Tuning a minibinder against a bacterial ABC transporter ATPase

A phenylalanine on one of the target's helices offers its ring to the binder, with a second phenylalanine on a nearby loop and charged and polar side chains all around. The target is a bacterial ABC transporter ATPase, and the binder is a 64-residue miniprotein that meets it with two helices and their adjoining loops. All structures and binding changes here come from computer prediction, and none is measured in the lab.

Target sequence: MLEIKDVSYKVDNRTILSDINLTINKGDTIAIIGPSGSGKSTLFRLISNLISPTQGALYYQQQNYEQINPESLRMDVSYLLQQSDLFETTIADNLAFSAQVRDEHFDKKRAKQLLKAVGLDHYKLDAKVQRLSGGERQRITIARQLMYLPKVLLLDEATSALDTQNRNRVEELIFSLAKQGVAILWITHSKDQSLRRFNKRLHLVDGHIEKEEVLR

Starting binder sequence: MPRGLSEKTRKQIIKQLEKRKKEFEKWLEEHGPKPNIEDSPEAIEKFARFFMIKDLYRRAVKRR

This is the structural model for those sequences.
């Protein structure tokens, strides 16, 4: 559980977010919509602990963010990077590094399942990343981040460089994680039926939550 | 392969992480301490990447 209580954020006396209150529960799927400049990206920076609130507080599992080890918090409350950030040499090296930093065995079965989920199961794990296209490298970067599931996952459609087919694959993967209890917050510009997949919509306007719709 | 990564591979990845961490720190010095630059999804992802790299680097070097 993650709570945002009376949060405001100001830059050079400009108020970007004002009086934000939000509770995020296990398995929630929340679409965040609103015009450019409404504060959506700033909200994500606060939730992912990249910036601190000017007023109010954020709590993770009833602990104030200020009292939590930031590295541990960011393992549990994670922003999904979608631009390429791979290490030389192989796909396996990248996926196994997630296990290595946790002092755990590399789960090759899960690695292959994630490759299939992102449409790359035609590659062997020992394939060199230099052979991959930019879009393939982006999908491996996503797969690496999902070798170990966070409790809360933040996504922004504006930072995706994937084509439509691969975006749909990643979307299916992300919603499958919600069924496993991962809370999903997704900044989206979608105007179609995909918004009905979320159990909540938040409408941000001028730094305020103007409307909160519960779906389902 | 022991636990998925050889010691050689682990050290190579740590070196790559250190390089990327230093590059971002240099970028910050050149552009000032404006981590509050607003409303650019690219800037936000750049900062998220930096913290991920810093966190991974610290975890990887502690495991020596």
């Amino acid at each position: 559980m993650l709570e945002i209580k009376d949060v405001s954020y100001k830059v050079d006396n400009r108020t970007i977010l004002s009086d934000i209150n939000l509770t995020i529960n296990k398995g929630d799927t929340i679409a965040i919509i609103g015009p450019s400049g409404s504060g959506k990206s700033t909200l994500f920076r606060l939730i992912s602990n990249l910036i601190s609130p000017t007023q109010g507080a954020l709590y993770y599992q009833q602990q104030n963010y200020e009292q939590i080890n930031p590295e541990s918090l960011r393992m549990d409350v994670s922003y999904l990077l979608q631009q390429s950030d791979l290490f030389e040499t192989t796909i396996a090296d990248n996926l196994a590094f997630s296990a290595q930093v946790r002092d755990e065995h590399f789960d090759k079965k899960r690695a292959k399942q994630l490759l299939k989920a992102v449409g790359l199961d035609h590659y062997k794990l020992d394939a060199k990343v230099q052979r991959l296209s930019g879009g393939e490298r982006q999908r491996i970067t996503i797969a690496r981040q999902l070798m170990y599931l966070p409790k809360v996952l933040l996504l922004d459609e504006a930072t995706s460089a994937l084509d439509t087919q691969n975006r749909n694959r990643v979307e299916e993967l992300i919603f499958s994680l919600a069924k496993q209890g991962v809370a999903i917050l997704w900044i989206t510009h979608s105007k179609d039926q995909s918004l009905r997949r979320f159990n909540k919509r938040l409408h941000l306007v001028d730094g305020h939550i103007e409307k909160e719709e519960v779906l389902r | 392969m022991p636990r998925g990564l050889s010691e050689k591979t682990r050290k190579q990845i740590i070196k790559q992480l250190e390089k990327r961490k230093k590059e971002f720190e240099k970028w910050l010095e050149e552009h000032g301490p404006k981590p509050n630059i607003e409303d650019s999804p690219e800037a936000i992802e750049k900062f998220a990447r930096f913290f991920m790299i810093k966190d991974l680097y610290r975890r990887a070097v502690k495991r020596r």

The two rings belong to the target's Phe97 and Phe87. Each mutant is built on, and compared with, the best design so far, called the template. Mutations always refer to the binder.

The first mutant, E45L+R49S, alters the second helix. Glu45 hydrogen bonds to the target's Thr159 and the backbone of Gln82 and Gln83, while Arg49 rests against the target's Leu81 and Asp85. When you put both mutations into the binder, predicted affinity falls sharply. No reliable binding arrangement emerges. Leucine cannot accept hydrogen bonds with its side chain, and serine lacks arginine's reach and charge, so either could be responsible.

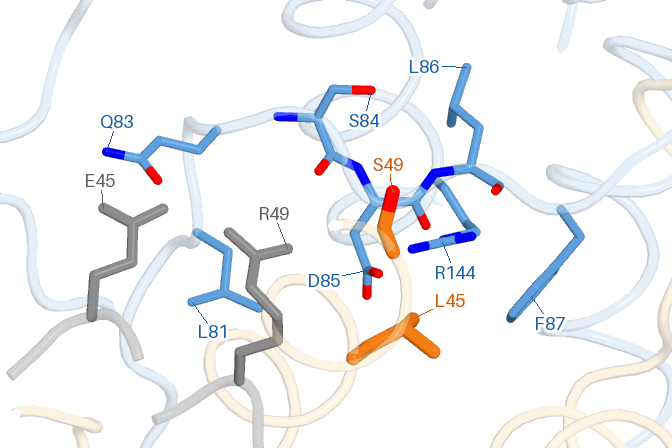
E45L+R49S laid onto the template's pose near the target's Leu81, Gln83 and Asp85, with old side chains gray, new ones orange and target residues blue. The close-ups each come from a single predicted structure, whose polar contacts are dashed; the text follows the consensus of the predictions, so the two can differ.

E45Y+F51M replaces the same glutamate along with Phe51, which lies against the target's Leu50 and Arg74. The pair is expected to weaken binding. The binder's placement is again uncertain. Both mutants so far give up the Glu45 carboxylate, which suggests that its backbone hydrogen bonds matter, although neither tests it alone.

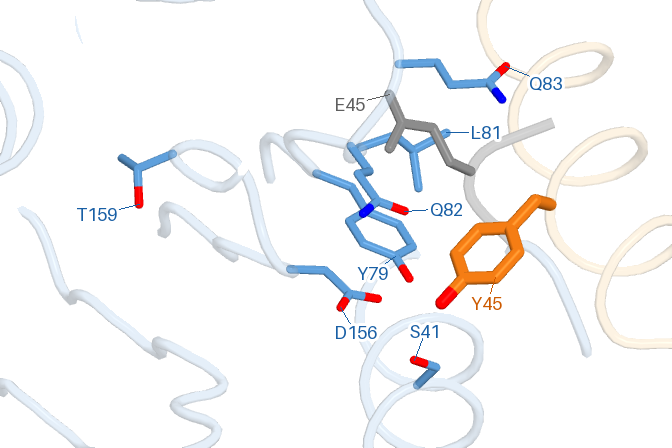
E45Y with the target's Tyr79, Leu81, Gln82, Gln83 and Thr159.

L5Y moves to the N-terminal loop, where Leu5 nestles among the target's Asp93, Ala96, Phe97 and Gln100. With L5Y, predicted binding comes out far weaker than for the template. There is no dependable pose to inspect, but a long, rigid ring probably fits poorly where a branched leucine sits against the helix.

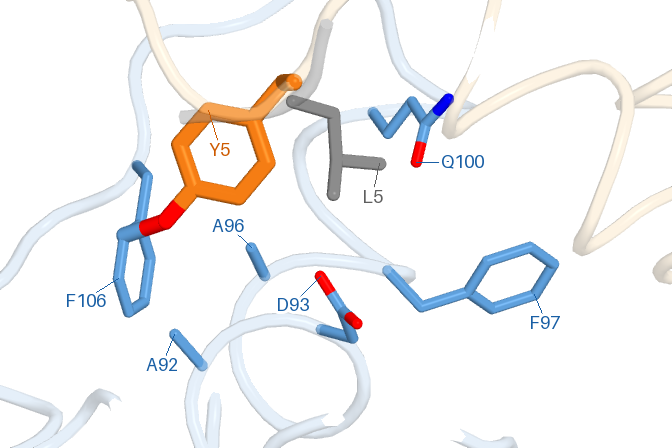
L5Y with the target's Asp93, Ala96, Phe97 and Gln100.

M1S changes the first residue, a methionine with no lasting target contact. The M1S variant is a keeper, predicted to bind the target better, and becomes the template. Ser1 also stays clear of the target, but the binder's Pro2 gains a backbone hydrogen bond to the target's His105, and its Arg3 forms a salt bridge with the target's Asp103. The benefit seems indirect, perhaps from the way the loop settles.

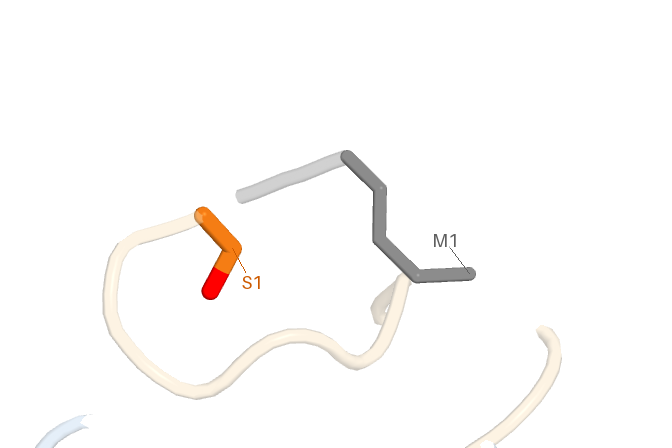
M1S, with the old binder laid onto the new pose and no target residue close enough to draw.

R59Y acts late in the second helix, where Arg59 leans on the target's Met75. When you put R59Y into the binder, modelled affinity drops steeply. The mutant has no trustworthy pose. Arginine combines a flexible stem with a positive tip, which may suit a spot near both Met75 and the target's acidic Glu71 better than a stiff, neutral ring does.

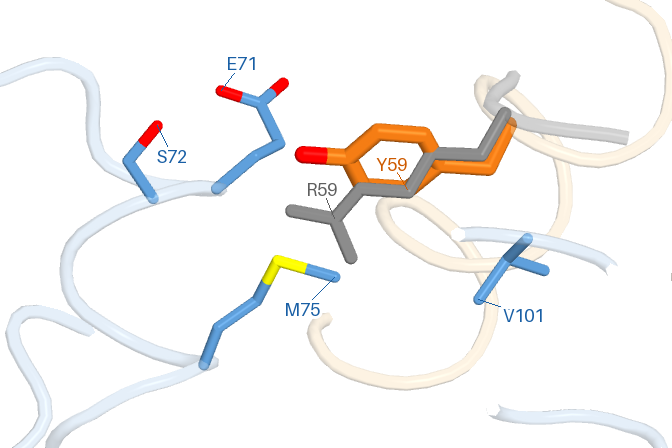
R59Y with the target's Glu71, Ser72, Met75 and Val101.

R59Y+K62R pairs that mutation with one at Lys62, which has no steady partner on the target. Together they are expected to weaken binding greatly. The complex remains ill defined, so an arginine one helical turn away apparently cannot stand in for Arg59.

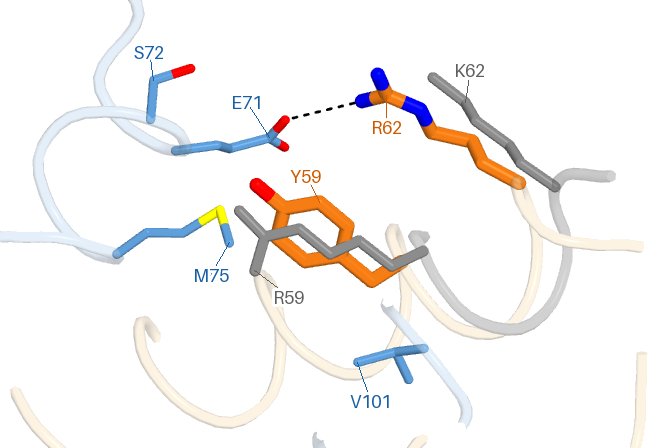
R59Y+K62R with the target's Glu71, Ser72, Met75 and Val101.

A48V+R59Y again removes Arg59 from beside the target's Met75, and also enlarges Ala48, which touches the target's Tyr79. With this pair, computed binding comes out much weaker than for the template. No convincing pose appears. Tyr59 is the common factor in these three mutants, and it is enough alone to produce a large loss.

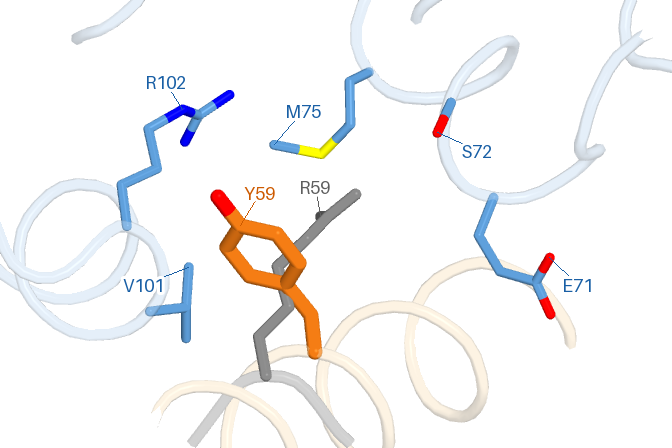
R59Y with the target's Glu71, Met75, Val101 and Arg102.

R10L changes the first helix, where Arg10 lies along the target's Gln100. The R10L variant brings no predicted gain or loss, so the template stays. Leu10 keeps that contact and also reaches the target's Phe97. The positive charge seems dispensable here, and an extra hydrophobic contact does not automatically help.

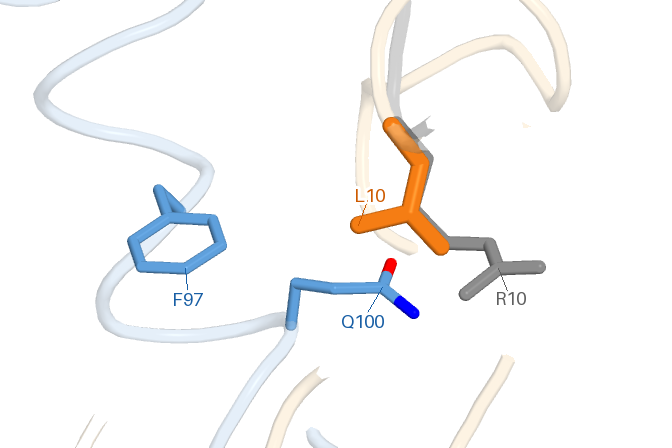
R10L with the target's Phe97 and Gln100.

R20M+A48V combines the change at Ala48, beside the target's Tyr79, with one at Arg20. This arginine forms a salt bridge with the target's Asp85, hydrogen bonds to the Leu86 backbone and rests on Phe87. When you put both into the binder, predicted affinity holds. The pose shifts: Met20 only grazes the target's Leu86, while Val48 meets its Arg45, Leu50, Tyr79 and Leu81. The binder's Glu38 and Asp39 gain salt bridges to the target's Arg45 and Arg14, respectively. Gains and losses may cancel, and the template is unchanged.

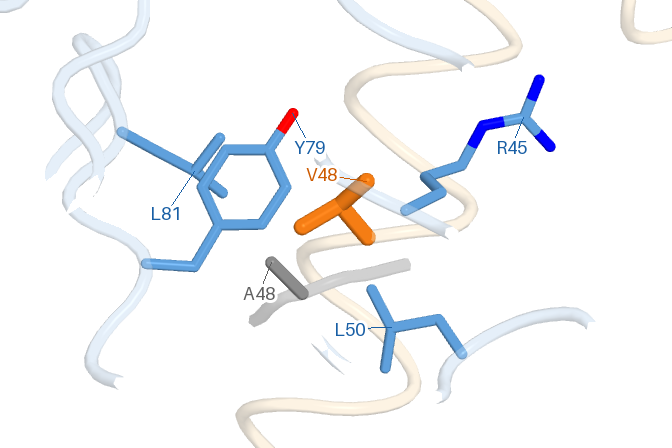
A48V with the target's Arg45, Leu50, Tyr79 and Leu81.

K11L replaces a first-helix lysine that makes no regular contact with the target. K11L is expected to leave binding as is, and is not carried forward. Leu11 finds no partner either, which probably explains why such a different side chain matters so little.

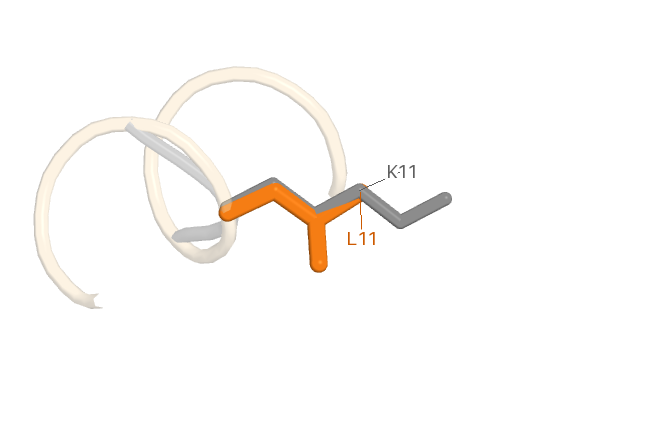
K11L, with no target residue close enough to draw.

L5Y+N36R changes Leu5, seated by the target's Asp93 and Phe97, and Asn36, a loop residue that skims the target's Tyr9, Val11 and Arg45. With L5Y+N36R, predicted binding comes out weaker than for the template. Arg36 merely brushes the target's Asp12. Tyr5 touches the target's Ala96, Ala99 and Gln100 and hydrogen bonds to the Glu104 backbone, but no longer meets Asp93 or Phe97. This supports the idea that the ring cannot use leucine's seat, though Arg36 may also affect the result.

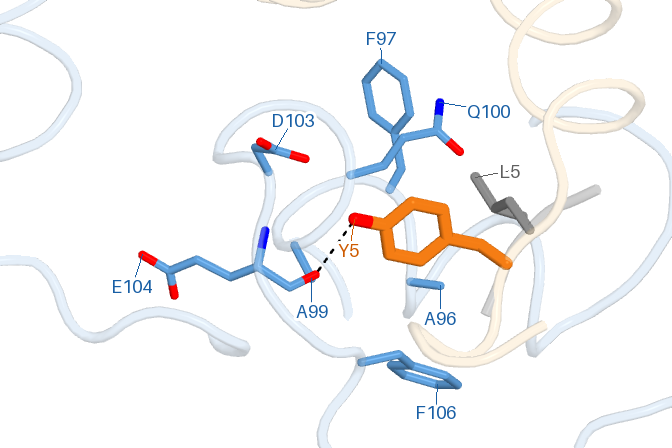
L5Y with the target's Ala96, Ala99, Gln100 and Glu104.

R3N+L5Y replaces the same leucine together with Arg3, which touches the target's Gln100 and pairs with its Asp103. The R3N+L5Y variant is one to drop, as it is predicted to bind far worse. Its position on the target is unresolved. Asparagine cannot keep the salt bridge, but L5Y alone gave a similarly large loss, so the cost of R3N is unknown.

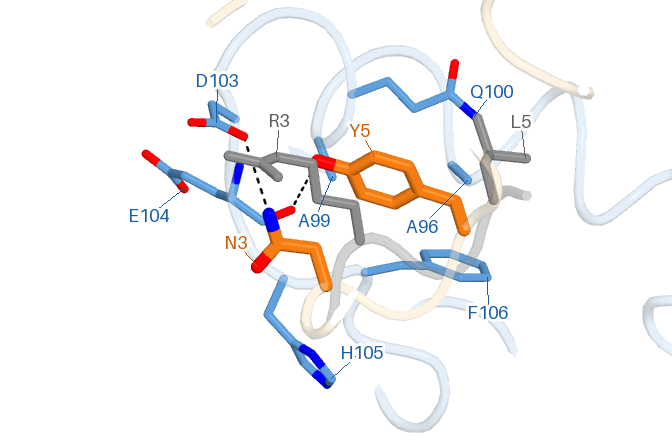
R3N+L5Y with the target's Ala96, Gln100, Asp103 and His105.

I13V trims a methyl group from Ile13, which spans the target's Phe87 and Phe97 from the first helix. When you put I13V into the binder, computed affinity falls. Val13 retains Phe97 but loses Phe87, and several contacts of the binder's N-terminal loop disappear. Isoleucine's extra length is probably what lets it bridge the rings.

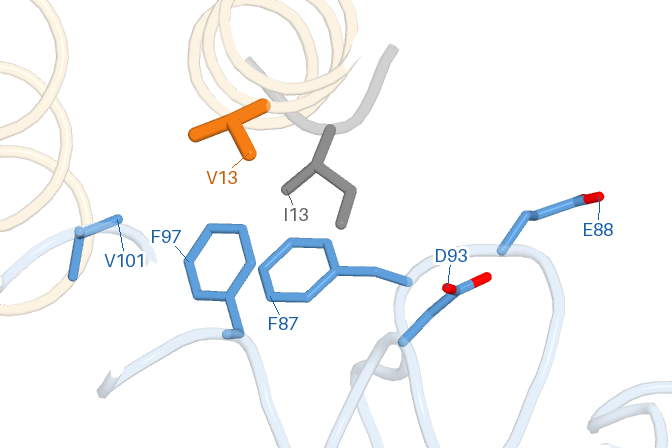
I13V with the target's Phe87 and Phe97.

P2K+A60L alters both ends of the binder. Pro2 hydrogen bonds through its backbone to the target's His105 and Phe106, and Ala60 sits against the target's Phe97. These mutations are expected to weaken binding. Lys2 has no stable contact, and Leu60 leaves Phe97 and only grazes the target's Gln100. Losing proline may loosen the loop, or leucine may be too large for alanine's place; this mutant cannot distinguish the two.

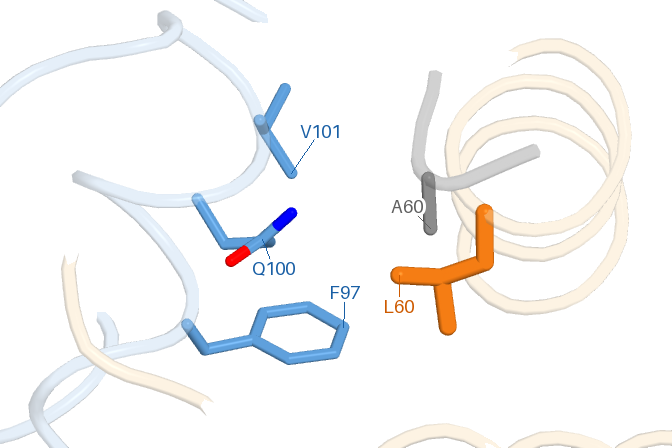
A60L with the target's Phe97, Gln100 and Val101.

A48V now tests on its own the alanine beside the target's Tyr79. With A48V, predicted binding comes out about equal to the template's, and alanine stays. Val48 again touches the target's Arg45, Leu50, Tyr79 and Leu81, while the binder's Leu17 loses contact with the target's Phe97. There seems to be room for valine, but no net reward for filling it.

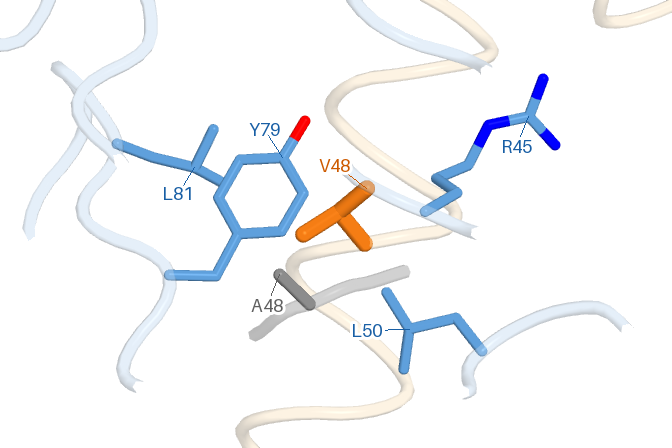
A48V by itself with the target's Arg45, Leu50, Tyr79 and Leu81.

G4A+L56M changes Gly4, in faint contact with the target's Ala96 and Phe106, and Leu56, which lies against the target's Phe97 and Val101. The G4A+L56M variant is predicted to bind better and becomes the template. Ala4 settles against the target's Ala96, Ala99, Gln100 and Phe106, and the backbones of Ala4 and Leu5 hydrogen bond to Gln100, although the Pro2 bond to His105 and the Arg3 salt bridge lapse. Met56 touches both Phe87 and Phe97. Alanine may fill a shallow hollow and steady the loop, while flexible methionine suits aromatic surfaces, but neither can be credited alone.

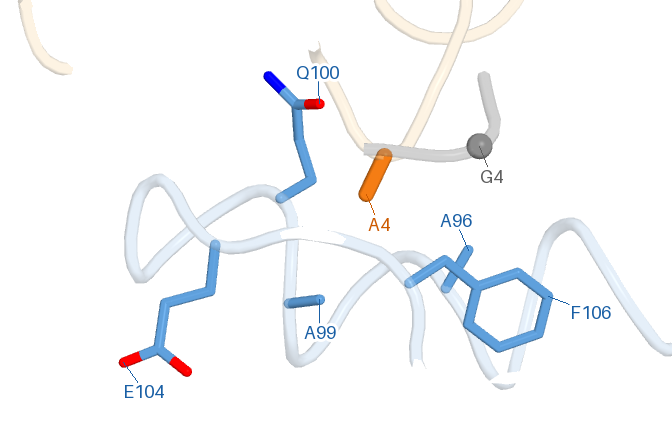
G4A with the target's Ala96, Ala99, Gln100 and Phe106.

R63S shortens an arginine near the C-terminus that has no persistent target contact in this template. When you put R63S into the binder, predicted affinity rises, and the mutation joins the template. Ser63 lies against the target's Gln100 and hydrogen bonds to it. The binder's Lys62 gains a salt bridge with the target's Glu71, and the Arg64 backbone bonds to the target's Asp103. A small polar residue probably lets the tail lie closer.

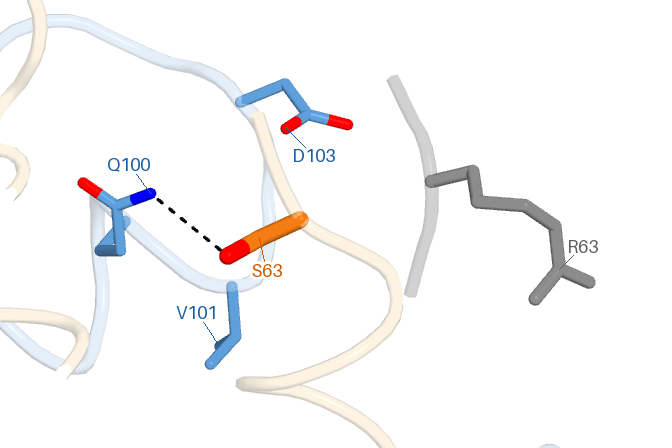
R63S, with the old binder laid onto the new pose, near the target's Gln100, Val101 and Asp103.

R20M revisits Arg20, which now hydrogen bonds to the backbone of the target's Asp85 and Leu86. R20M is expected to weaken binding and is set aside. Met20 touches Asp85 but cannot replace those bonds, and the binder's Glu38 loses its hold on the target's Ile16, Thr42 and Arg45. The same mutation was tolerated alongside A48V on an earlier template, where Glu38 gained contacts instead, so its cost seems to depend on the surrounding design.

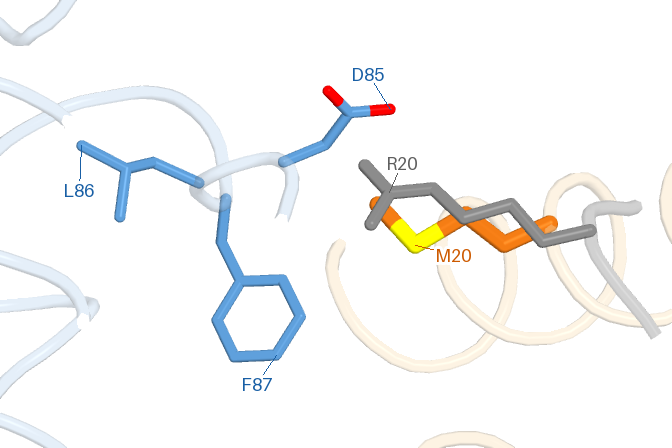
R20M with the target's Asp85, Leu86 and Phe87.

The best design overall carries M1S+G4A+L56M+R63S. It is predicted to bind far better than the starting binder, and its interface is modelled with confidence.

Final binder sequence: SPRALSEKTRKQIIKQLEKRKKEFEKWLEEHGPKPNIEDSPEAIEKFARFFMIKDMYRRAVKSR

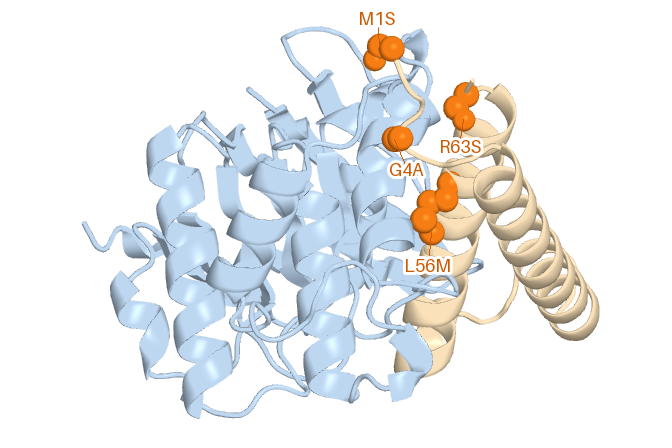
The final complex, with the target pale blue, the binder pale orange and the side chains that differ from the start as orange spheres.

For this target, the predictions favor a nonaromatic, hydrophobic cover over Phe87 and Phe97. The binder's Ile13, Leu17 and Met56 each reach both rings, while Leu5 and Ala60 adjoin Phe97. Around the target's Gln100, they favor small residues, with alanine at binder position 4 and serine at 63. Serine is also preferred at position 1, apparently indirectly.

Around that core, the favored designs keep charged side chains: Arg20 and Glu45 for hydrogen bonds to the backbone of the target loop from Gln82 to Leu86, Arg49 for the target's Asp85, and Arg59 for its Glu71 and Met75. The predictions argue against tyrosine at binder positions 5 and 59, valine at 13 and methionine alone at 20. Replacing Glu45 or enlarging Ala60 also looks risky, although both were tested only in pairs. More hydrophobic residues at positions 10, 11 and 48 are tolerated but bring no predicted gain.